# A minibinder against a DUF3368 domain-containing protein

Our target is a DUF3368 domain-containing protein from Anaerolineae.

Target sequence: MATGLVLVDNTVLTNYALIARPDLVTDLRGVEFATTPEVMAEYQAGVTGRGMPVAVWDSLPQLTLNPAELRFADRLLPRLGRGERSCLAVAVHRQGAIACDDAVARREAQRLGLIVTGTIGILVVNIRQTRLTIADGNAILAGLIALGYRSPLADLSDLI

Starting binder: MELLRHRLGGDTVSLKQLSPDVFAVLLENDDDPARDMEFVSRATREEAEAEYDFRVEYVERRNA

Predicted complex (target, then binder):
């Protein structure tokens, strides 16, 4: 296993910022979460309108695309956002996975041979690392649902 | 309910039905649970089995 690198898109960053738990992403052991400047620009634009601090993700590495990755990103589906395309390009070229919740982006990641996770997957890993109880995870998920997250489930216990 | 399971090396891929239209495909590793990756979606069984097959293929390549 080369890196354990996981590229995080805007929707996942937004979810964890909305519940004030960026630590559930940044403090996971054995996983190297990172994002891109393109994702961060989208995140910052979205949260400025909500009055949330931009600095929530200061400790999350931002990986700058090299020229080959930039060319790859430009050839991806036009309906994907710039942040999504940047994460896909880095993940392909650096043998990483992607954390995203958007259906179009998840399908494209699968087509490119990438392993996909998302908001729910990050909660489950935190429970397995004993950073959350199942009850804590379910409470967080309920909070996200109340804030508009469209979750396919409400109870994480079957995933543990 | 666990519908399918594949184990190769320290990796396990499983398919679980959580409700009539919600499935989970799990990729788990015995030695590094931080690398566990979950795909949970509202789907048909056929769609969920396709994701399971994709992850089995991924694991086979990684262990080849």
């Amino acid at each position: 296993m080369a890196t354990g690198l996981v590229l995080v898109d805007n929707t996942v960053l937004t979810n964890y910022a909305l519940i004030a738990r960026p630590d559930l992403v940044t403090d996971l052991r054995g996983v190297e979460f990172a994002t891109t400047p393109e994702v961060m620009a989208e995140y910052q634009a979205g949260v400025t309108g909500r009055g949330m601090p931009v600095a929530v993700w200061d400790s999350l590495p931002q990986l700058t695309l090299n020229p080959a990755e930039l060319r790859f990103a430009d050839r991806l589906l036009p309906r994907l956002g710039r942040g999504e395309r940047s994460c896909l390009a880095v993940a392909v070229h650096r043998q990483g996975a992607i954390a995203c919740d958007d259906a179009v982006a998840r399908r494209e990641a699968q087509r490119l041979g990438l392993i996909v996770t998302g908001t729910i997957g990050i909660l489950v890993v935190n429970i397995r690392q004993t950073r959350l109880t199942i009850a804590d995870g379910n409470a967080i998920l309920a909070g996200l649902i109340a804030l508009g997250y469209r979750s396919p489930l409400a109870d994480l216990s079957d995933l543990i | 309910m666990e519908l399918l399971r594949h184990r190769l090396g320290g990796d396990t891929v499983s398919l679980k039905q959580l409700s009539p239209d919600v499935f989970a495909v799990l990729l788990e590793n015995d030695d590094d649970p931080a690398r566990d990756m979950e795909f949970v979606s509202r789907a048909t069984r056929e769609e969920a089995e396709a994701e399971y097959d994709f992850r089995v293929e991924y694991v086979e390549r990684r262990n080849a």

Nothing here rests on measurement; every structure and outcome is a prediction.

## The binder's strands and helix

We begin by changing glutamate 28 to glutamine, in the third strand, and glutamate 51 to tyrosine, in the helix. Neither glutamate has an assignable partner, since the starting binder has no reliable placement. Under these changes, predicted binding is far better, and this becomes our reference, the design to beat. Gln28 grazes the target's Arg128, Leu159 and Ile160, while Tyr51 rests against its Gln110. Shedding negative charge and adding a ring may both help.

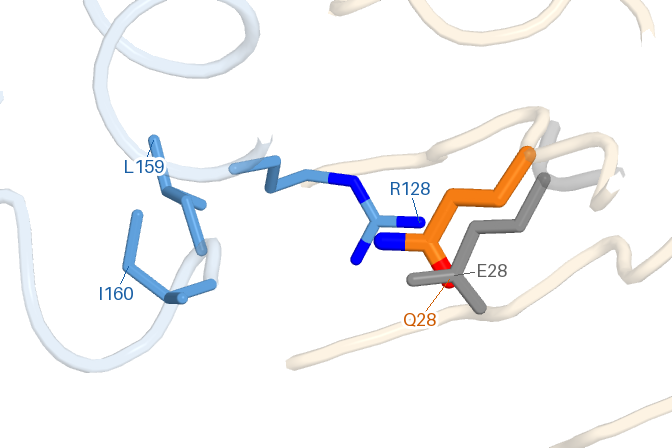
Glutamate 28 to glutamine, with the old side chain gray, the new one orange, and the target's Arg128, Leu159 and Ile160 blue. The close-ups each come from a single predicted structure, whose polar contacts are dashed; the text goes by what most predictions agree on, which may be fewer bonds.

Next comes glutamate 38 to asparagine, in the fourth strand. The glutamate lies against the target's Ile115 and Val116, hydrogen bonding to the latter's backbone. This variant is likely to bind far more avidly, and becomes the reference. The binder shifts: Asn38 makes a backbone hydrogen bond to the target's Thr117, replacing one from Met37, and Pro33 moves onto the target's Arg128. A shorter, neutral side chain may let the strand settle more closely.

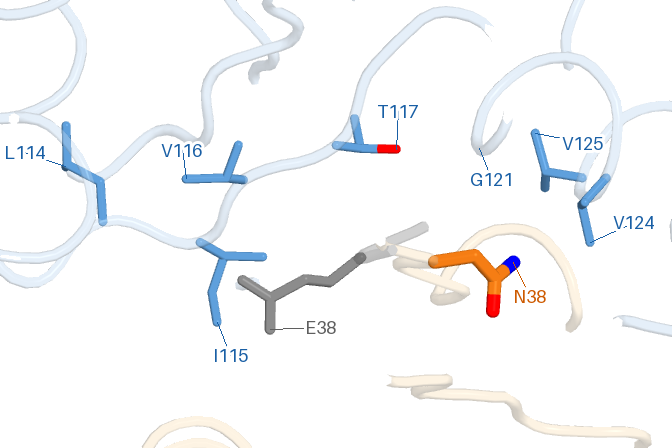
Glutamate 38 to asparagine, near the target's Ile115, Val116 and Thr117.

Now we pair leucine 18 to methionine with aspartate 36 to serine. The second strand's Leu18 touches the target's Leu159, and Asp36, in a loop, forms a salt bridge with its Arg128. All told, the variant is predicted to bind more weakly. Met18 additionally reaches the target's Leu153, but Ser36 offers Arg128 only a hydrogen bond, and the binder's Asp30 loses its bridge there too. Lost charge pairing is a plausible cause.

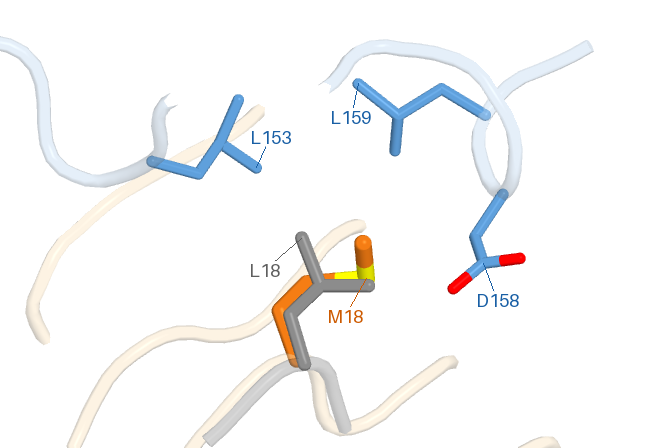
Leucine 18 to methionine, with the target's Leu153, Asp158 and Leu159.

Take valine 40 to asparagine. This fourth-strand valine nestles against the target's Ile120, Leu153 and Leu159, and its backbone bonds to Arg106. With asparagine, the binder is expected to bind much less tightly. A hydrogen bond to Arg106 remains, but the packing disappears, presumably because an amide suits this greasy patch poorly.

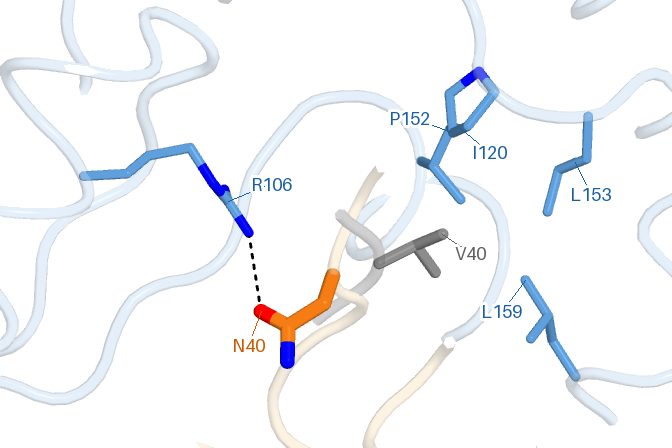
Valine 40 to asparagine, among the target's Arg106, Ile120, Leu153 and Leu159.

We turn to serine 41 to threonine, together with arginine 62 to lysine. Ser41 brushes the target's Arg106, while Arg62, in the helix, has no lasting partner. Here, predicted affinity falls far below the reference. The binder can no longer be placed reliably, and the old contacts explain little.

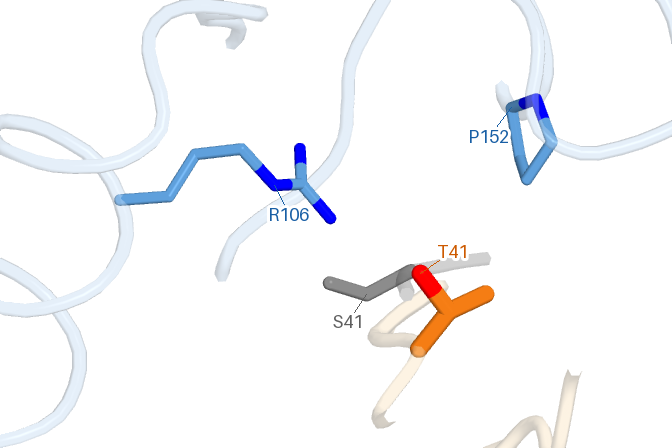
Serine 41 to threonine, beside the target's Arg106 and Pro152.

In the helix, we change tyrosine 51 to histidine, replacing the ring that leans on the target's Gln110. Under this change, modelled binding is far worse. No dependable pose emerges, so perhaps the smaller, more polar ring supplies too little packing surface.

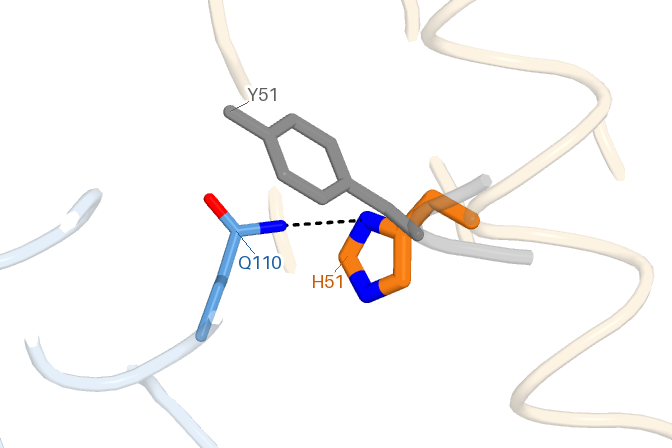
Tyrosine 51 to histidine, with the target's Gln110.

Then there is alanine 24 to glutamate, where the third strand just skims the target's Leu159. The variant is likely to bind far less avidly than the reference. Its placement is uncertain; a larger, charged group may be hard to accommodate beside that leucine.

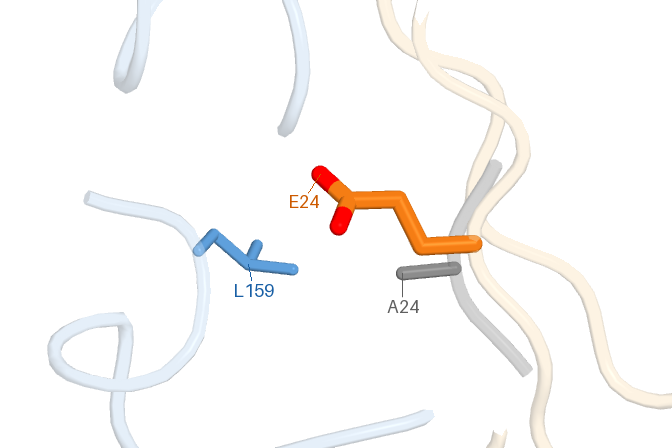
Alanine 24 to glutamate, near the target's Leu159.

## Around the target's Asp158, Leu159 and Gln110

Consider lysine 16 to glutamate. From the second strand, the lysine hydrogen bonds to the backbone of the target's Asp158. Overall, the variant is predicted to bind much more weakly, with no trustworthy pose. Glutamate cannot donate that bond and may also repel the aspartate.

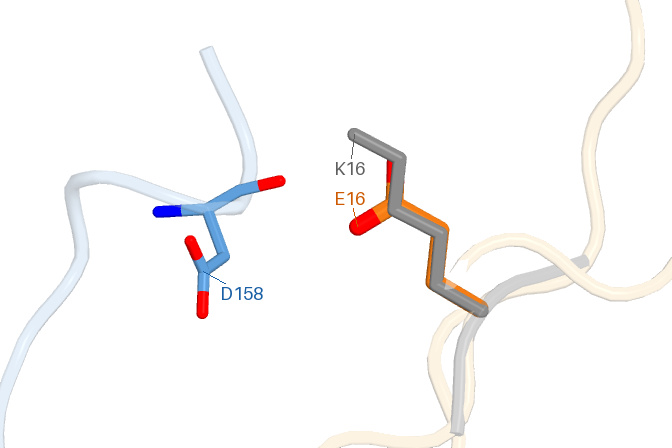
Lysine 16 to glutamate, laid onto the reference's pose beside the target's Asp158.

This design combines valine 40 to leucine with tyrosine 58 to phenylalanine. Val40 occupies the target's hydrophobic patch, and the helix's Tyr58 lies on its Ile115. With both changes, we expect much looser binding. Leu40 trades the target's Leu159 for Pro152, while Phe58 still meets Ile115. Either leucine's shape or the missing hydroxyl could be responsible.

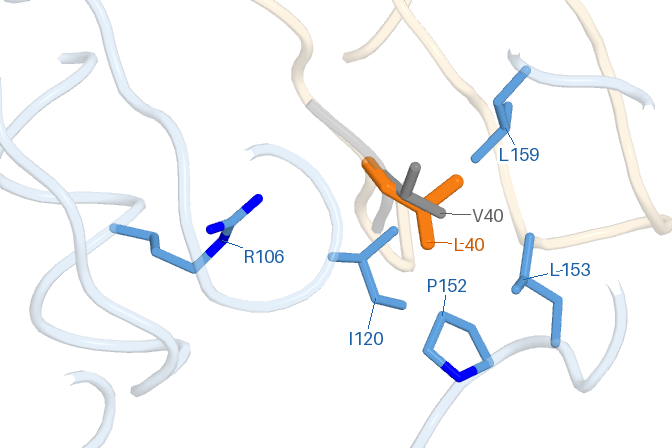
Valine 40 to leucine, with the target's Ile120, Pro152, Leu153 and Leu159.

Back opposite the target's Gln110, we change tyrosine 51 to valine. Computed affinity is greatly diminished against the reference. Valine scarcely reaches Gln110, and the binder's Asp30 loses its salt bridge. Together with histidine, this suggests that the position needs a large ring.

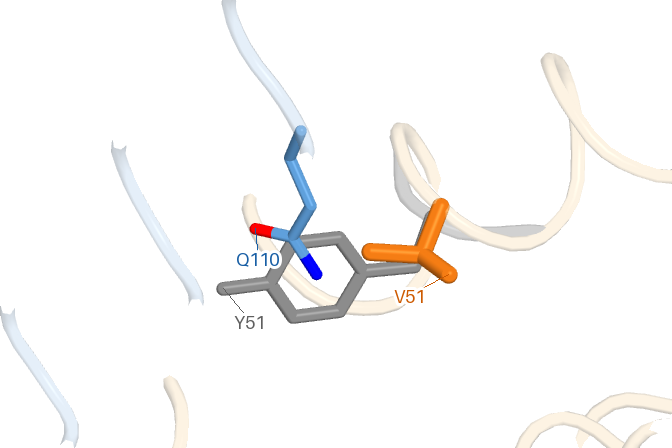
Tyrosine 51 to valine, facing the target's Gln110.

With lysine 16 to tyrosine, we again replace the donor to the target's Asp158 backbone. Predicted binding is far worse. Tyrosine finds no stable partner, and Asp30 on the binder loses its bridge. Lysine's flexible reach and positive tip probably both matter.

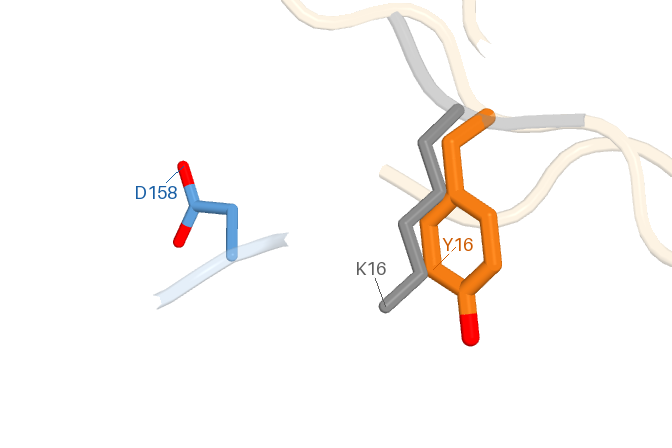
Lysine 16 to tyrosine, near the target's Asp158.

Next is glutamate 47 to aspartate, at a helix position with no persistent target contact. This variant is likely to bind about as well as the reference, which we keep. Asp47 does form a salt bridge with the target's Arg107, but such a pair may gain little over contact with water.

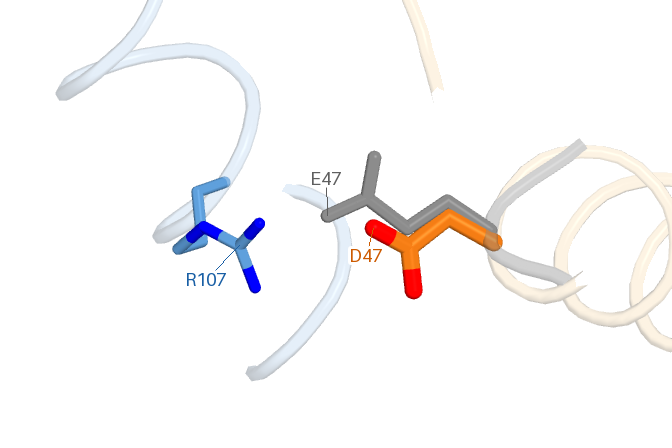
Glutamate 47 to aspartate, with the target's Arg107.

We now combine glutamine 28 to glutamate with tyrosine 58 to phenylalanine. Gln28 lies along the target's Arg128 and hydrogen bonds to its Leu159 backbone; Tyr58 meets its Ile115. Altogether, the variant is predicted to bind far more weakly. Phe58 keeps its contact. Glu28 bridges to Arg128 but loses the backbone bond, while the binder's Asp30 and Pro33 let go of that arginine. The new charge may compete with Asp30, though phenylalanine could share the blame.

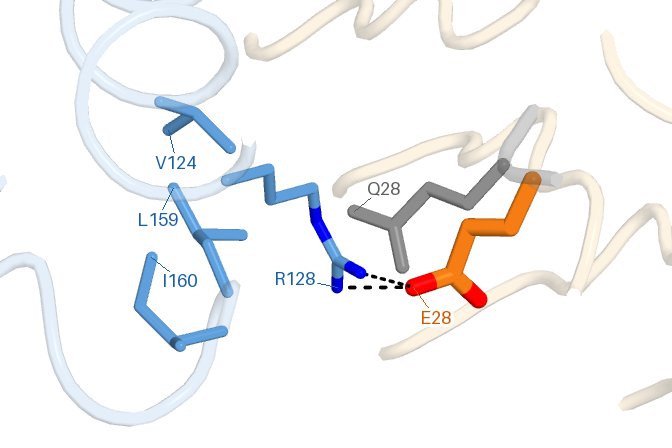
Glutamine 28 to glutamate, with the target's Arg128, Leu159 and Ile160.

In the second strand, we make lysine 16 to asparagine and leucine 18 to proline, at residues that touch the target's Asp158 and Leu159 respectively. With these, the binder is expected to bind much less tightly. No convincing pose remains. Asparagine may be too short, and proline, lacking a backbone amide hydrogen, may disrupt the strand.

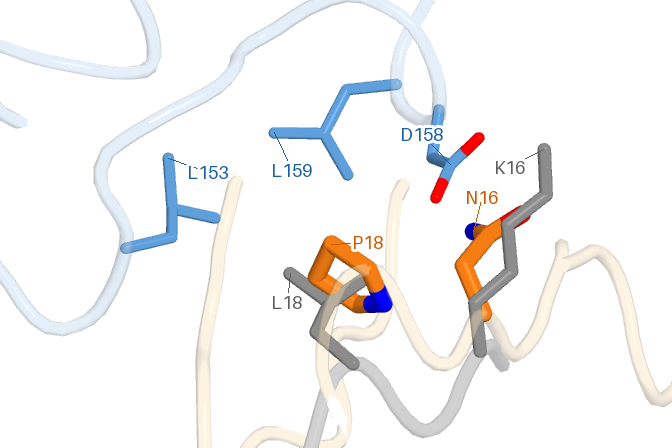
Lysine 16 to asparagine and leucine 18 to proline, near the target's Leu153, Asp158 and Leu159.

## The binder's loop and the helix opposite the target's Ile115

In the loop, we change alanine 34 to glutamate, where the alanine sits against the target's Gly30. Predicted affinity drops below the reference. Glu34 adds packing on the target's Arg29 without a salt bridge, and the binder's Val40 loses the target's Leu153. The extra bulk may nudge the binder out of place.

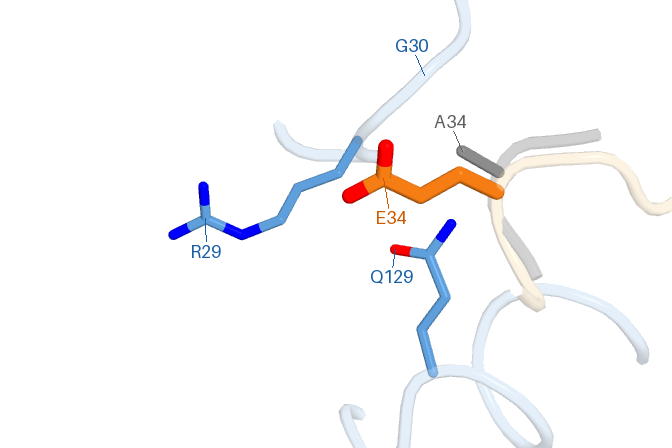
Alanine 34 to glutamate, with the target's Arg29, Gly30 and Gln129.

Now for tyrosine 58 to tryptophan, on the target's Ile115. Under this change, modelled binding is better, giving us a new reference. Trp58 stays on Ile115, while Tyr51 gains packing on the target's Val116 and a hydrogen bond to its Leu114 backbone. Pro33 reaches the target's Gln129, though Ala34 loses its Gly30 contact and Val40 its Leu153 contact. The broader ring may seat the helix more favorably.

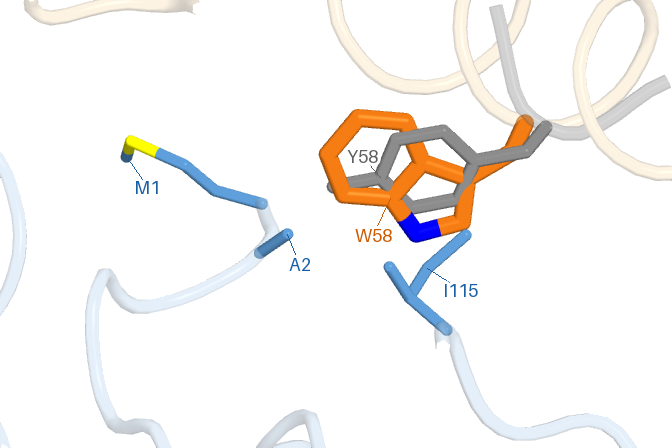
Tyrosine 58 to tryptophan, with the target's Met1, Ala2 and Ile115.

We pair proline 33 to leucine with aspartate 36 to serine. Pro33 touches the target's Arg128 and Gln129; Asp36 lies on its Val125 and bridges to Arg128. The variant is likely to bind far less avidly. Leu33 keeps only Arg128, Ser36 reduces the bridge to a hydrogen bond, and the binder's Asn29 and Tyr51 lose contacts as well. Lost charge and a floppier loop could both contribute.

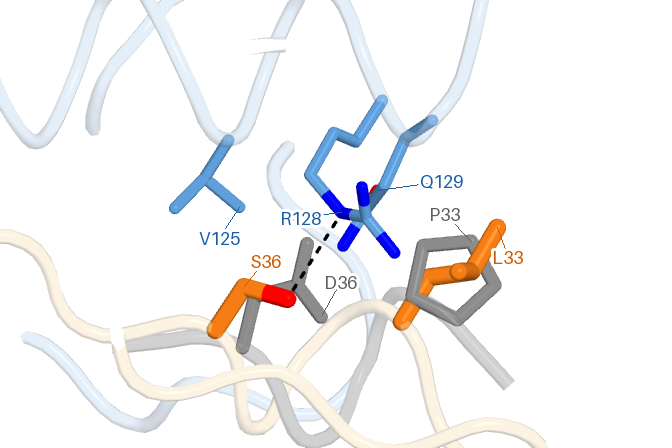
Proline 33 to leucine and aspartate 36 to serine, with the target's Val125, Arg128 and Gln129.

Here glutamine 28 to glutamate comes with glutamate 57 to alanine. Gln28 still bonds to the target's Leu159 backbone, while the helix's Glu57 has no regular partner. All told, predicted binding is much weaker. Ala57 also stays clear of the target. Glu28 again swaps the backbone bond for a bridge to Arg128, and the binder's Asn29 and Asp30 lose their bonds to that arginine. The repetition points toward glutamate 28, although it is never tested alone.

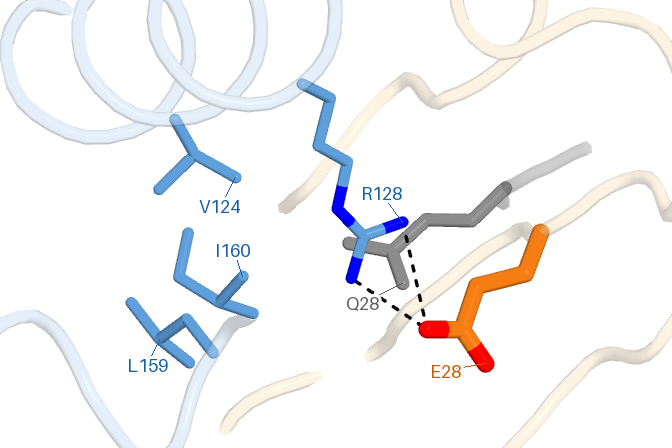
Glutamine 28 to glutamate, among the target's Val124, Arg128 and Leu159.

In the helix, we make phenylalanine 54 to isoleucine and arginine 55 to threonine. Phe54 covers the target's Gly113, Leu114 and Ile115; Arg55 touches its Ile115 and bonds to its Val116 backbone. With these changes, the binder is expected to bind more tightly, and we keep both. Ile54 meets the target's Gln110 and Gly113, and Thr55 stays on Ile115. Tyr51 gives up its bond to the target's Leu114, but Asn38 gains the target's Val124 and Val40 regains its Leu153. Smaller side chains may allow a closer fit, though we cannot divide the credit.

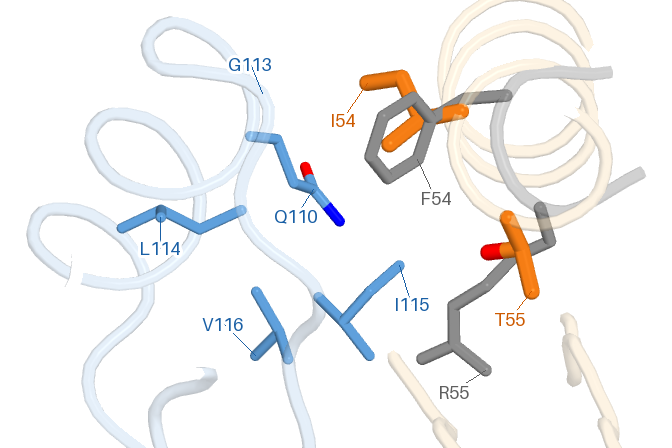
Phenylalanine 54 to isoleucine and arginine 55 to threonine, with the target's Gln110, Gly113, Ile115 and Val116.

## The whole interface

That design is our best, carrying Gln28, Asn38, Tyr51, Ile54, Thr55 and Trp58. It has a confident modelled interface and is predicted to bind far better than the start.

Final binder: MELLRHRLGGDTVSLKQLSPDVFAVLLQNDDDPARDMNFVSRATREEAEAYYDITVEWVERRNA

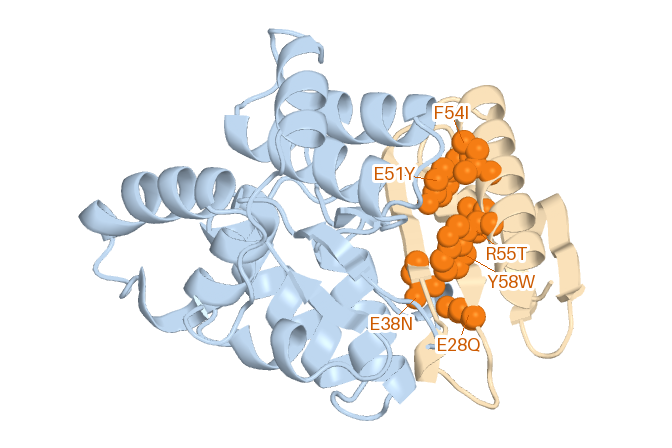
The final complex, with the target pale blue, the binder pale orange, and the changed side chains as orange spheres.

So what does this target want? In the binder's strands, the predictions favor a compact hydrophobic Val40 against the target's Ile120, Leu153 and Leu159, and a short, neutral Asn38 by its Thr117. They favor hydrogen bond donors, Lys16 and Gln28, for the backbone of the target's Asp158 and Leu159. Around its Arg128, they favor a loop with Pro33 and the acidic Asp30 and Asp36. The helix does best with large rings at 51 and 58 and the smaller Ile54 and Thr55 between them, covering the target's Gln110 and Ile115.

The predictions discourage glutamate at binder positions 16, 24, 34, 38 and probably 28, as well as a polar residue at 40 or a smaller one at 51. An added salt bridge is no guarantee of better predicted binding, especially when it displaces bonds already in place.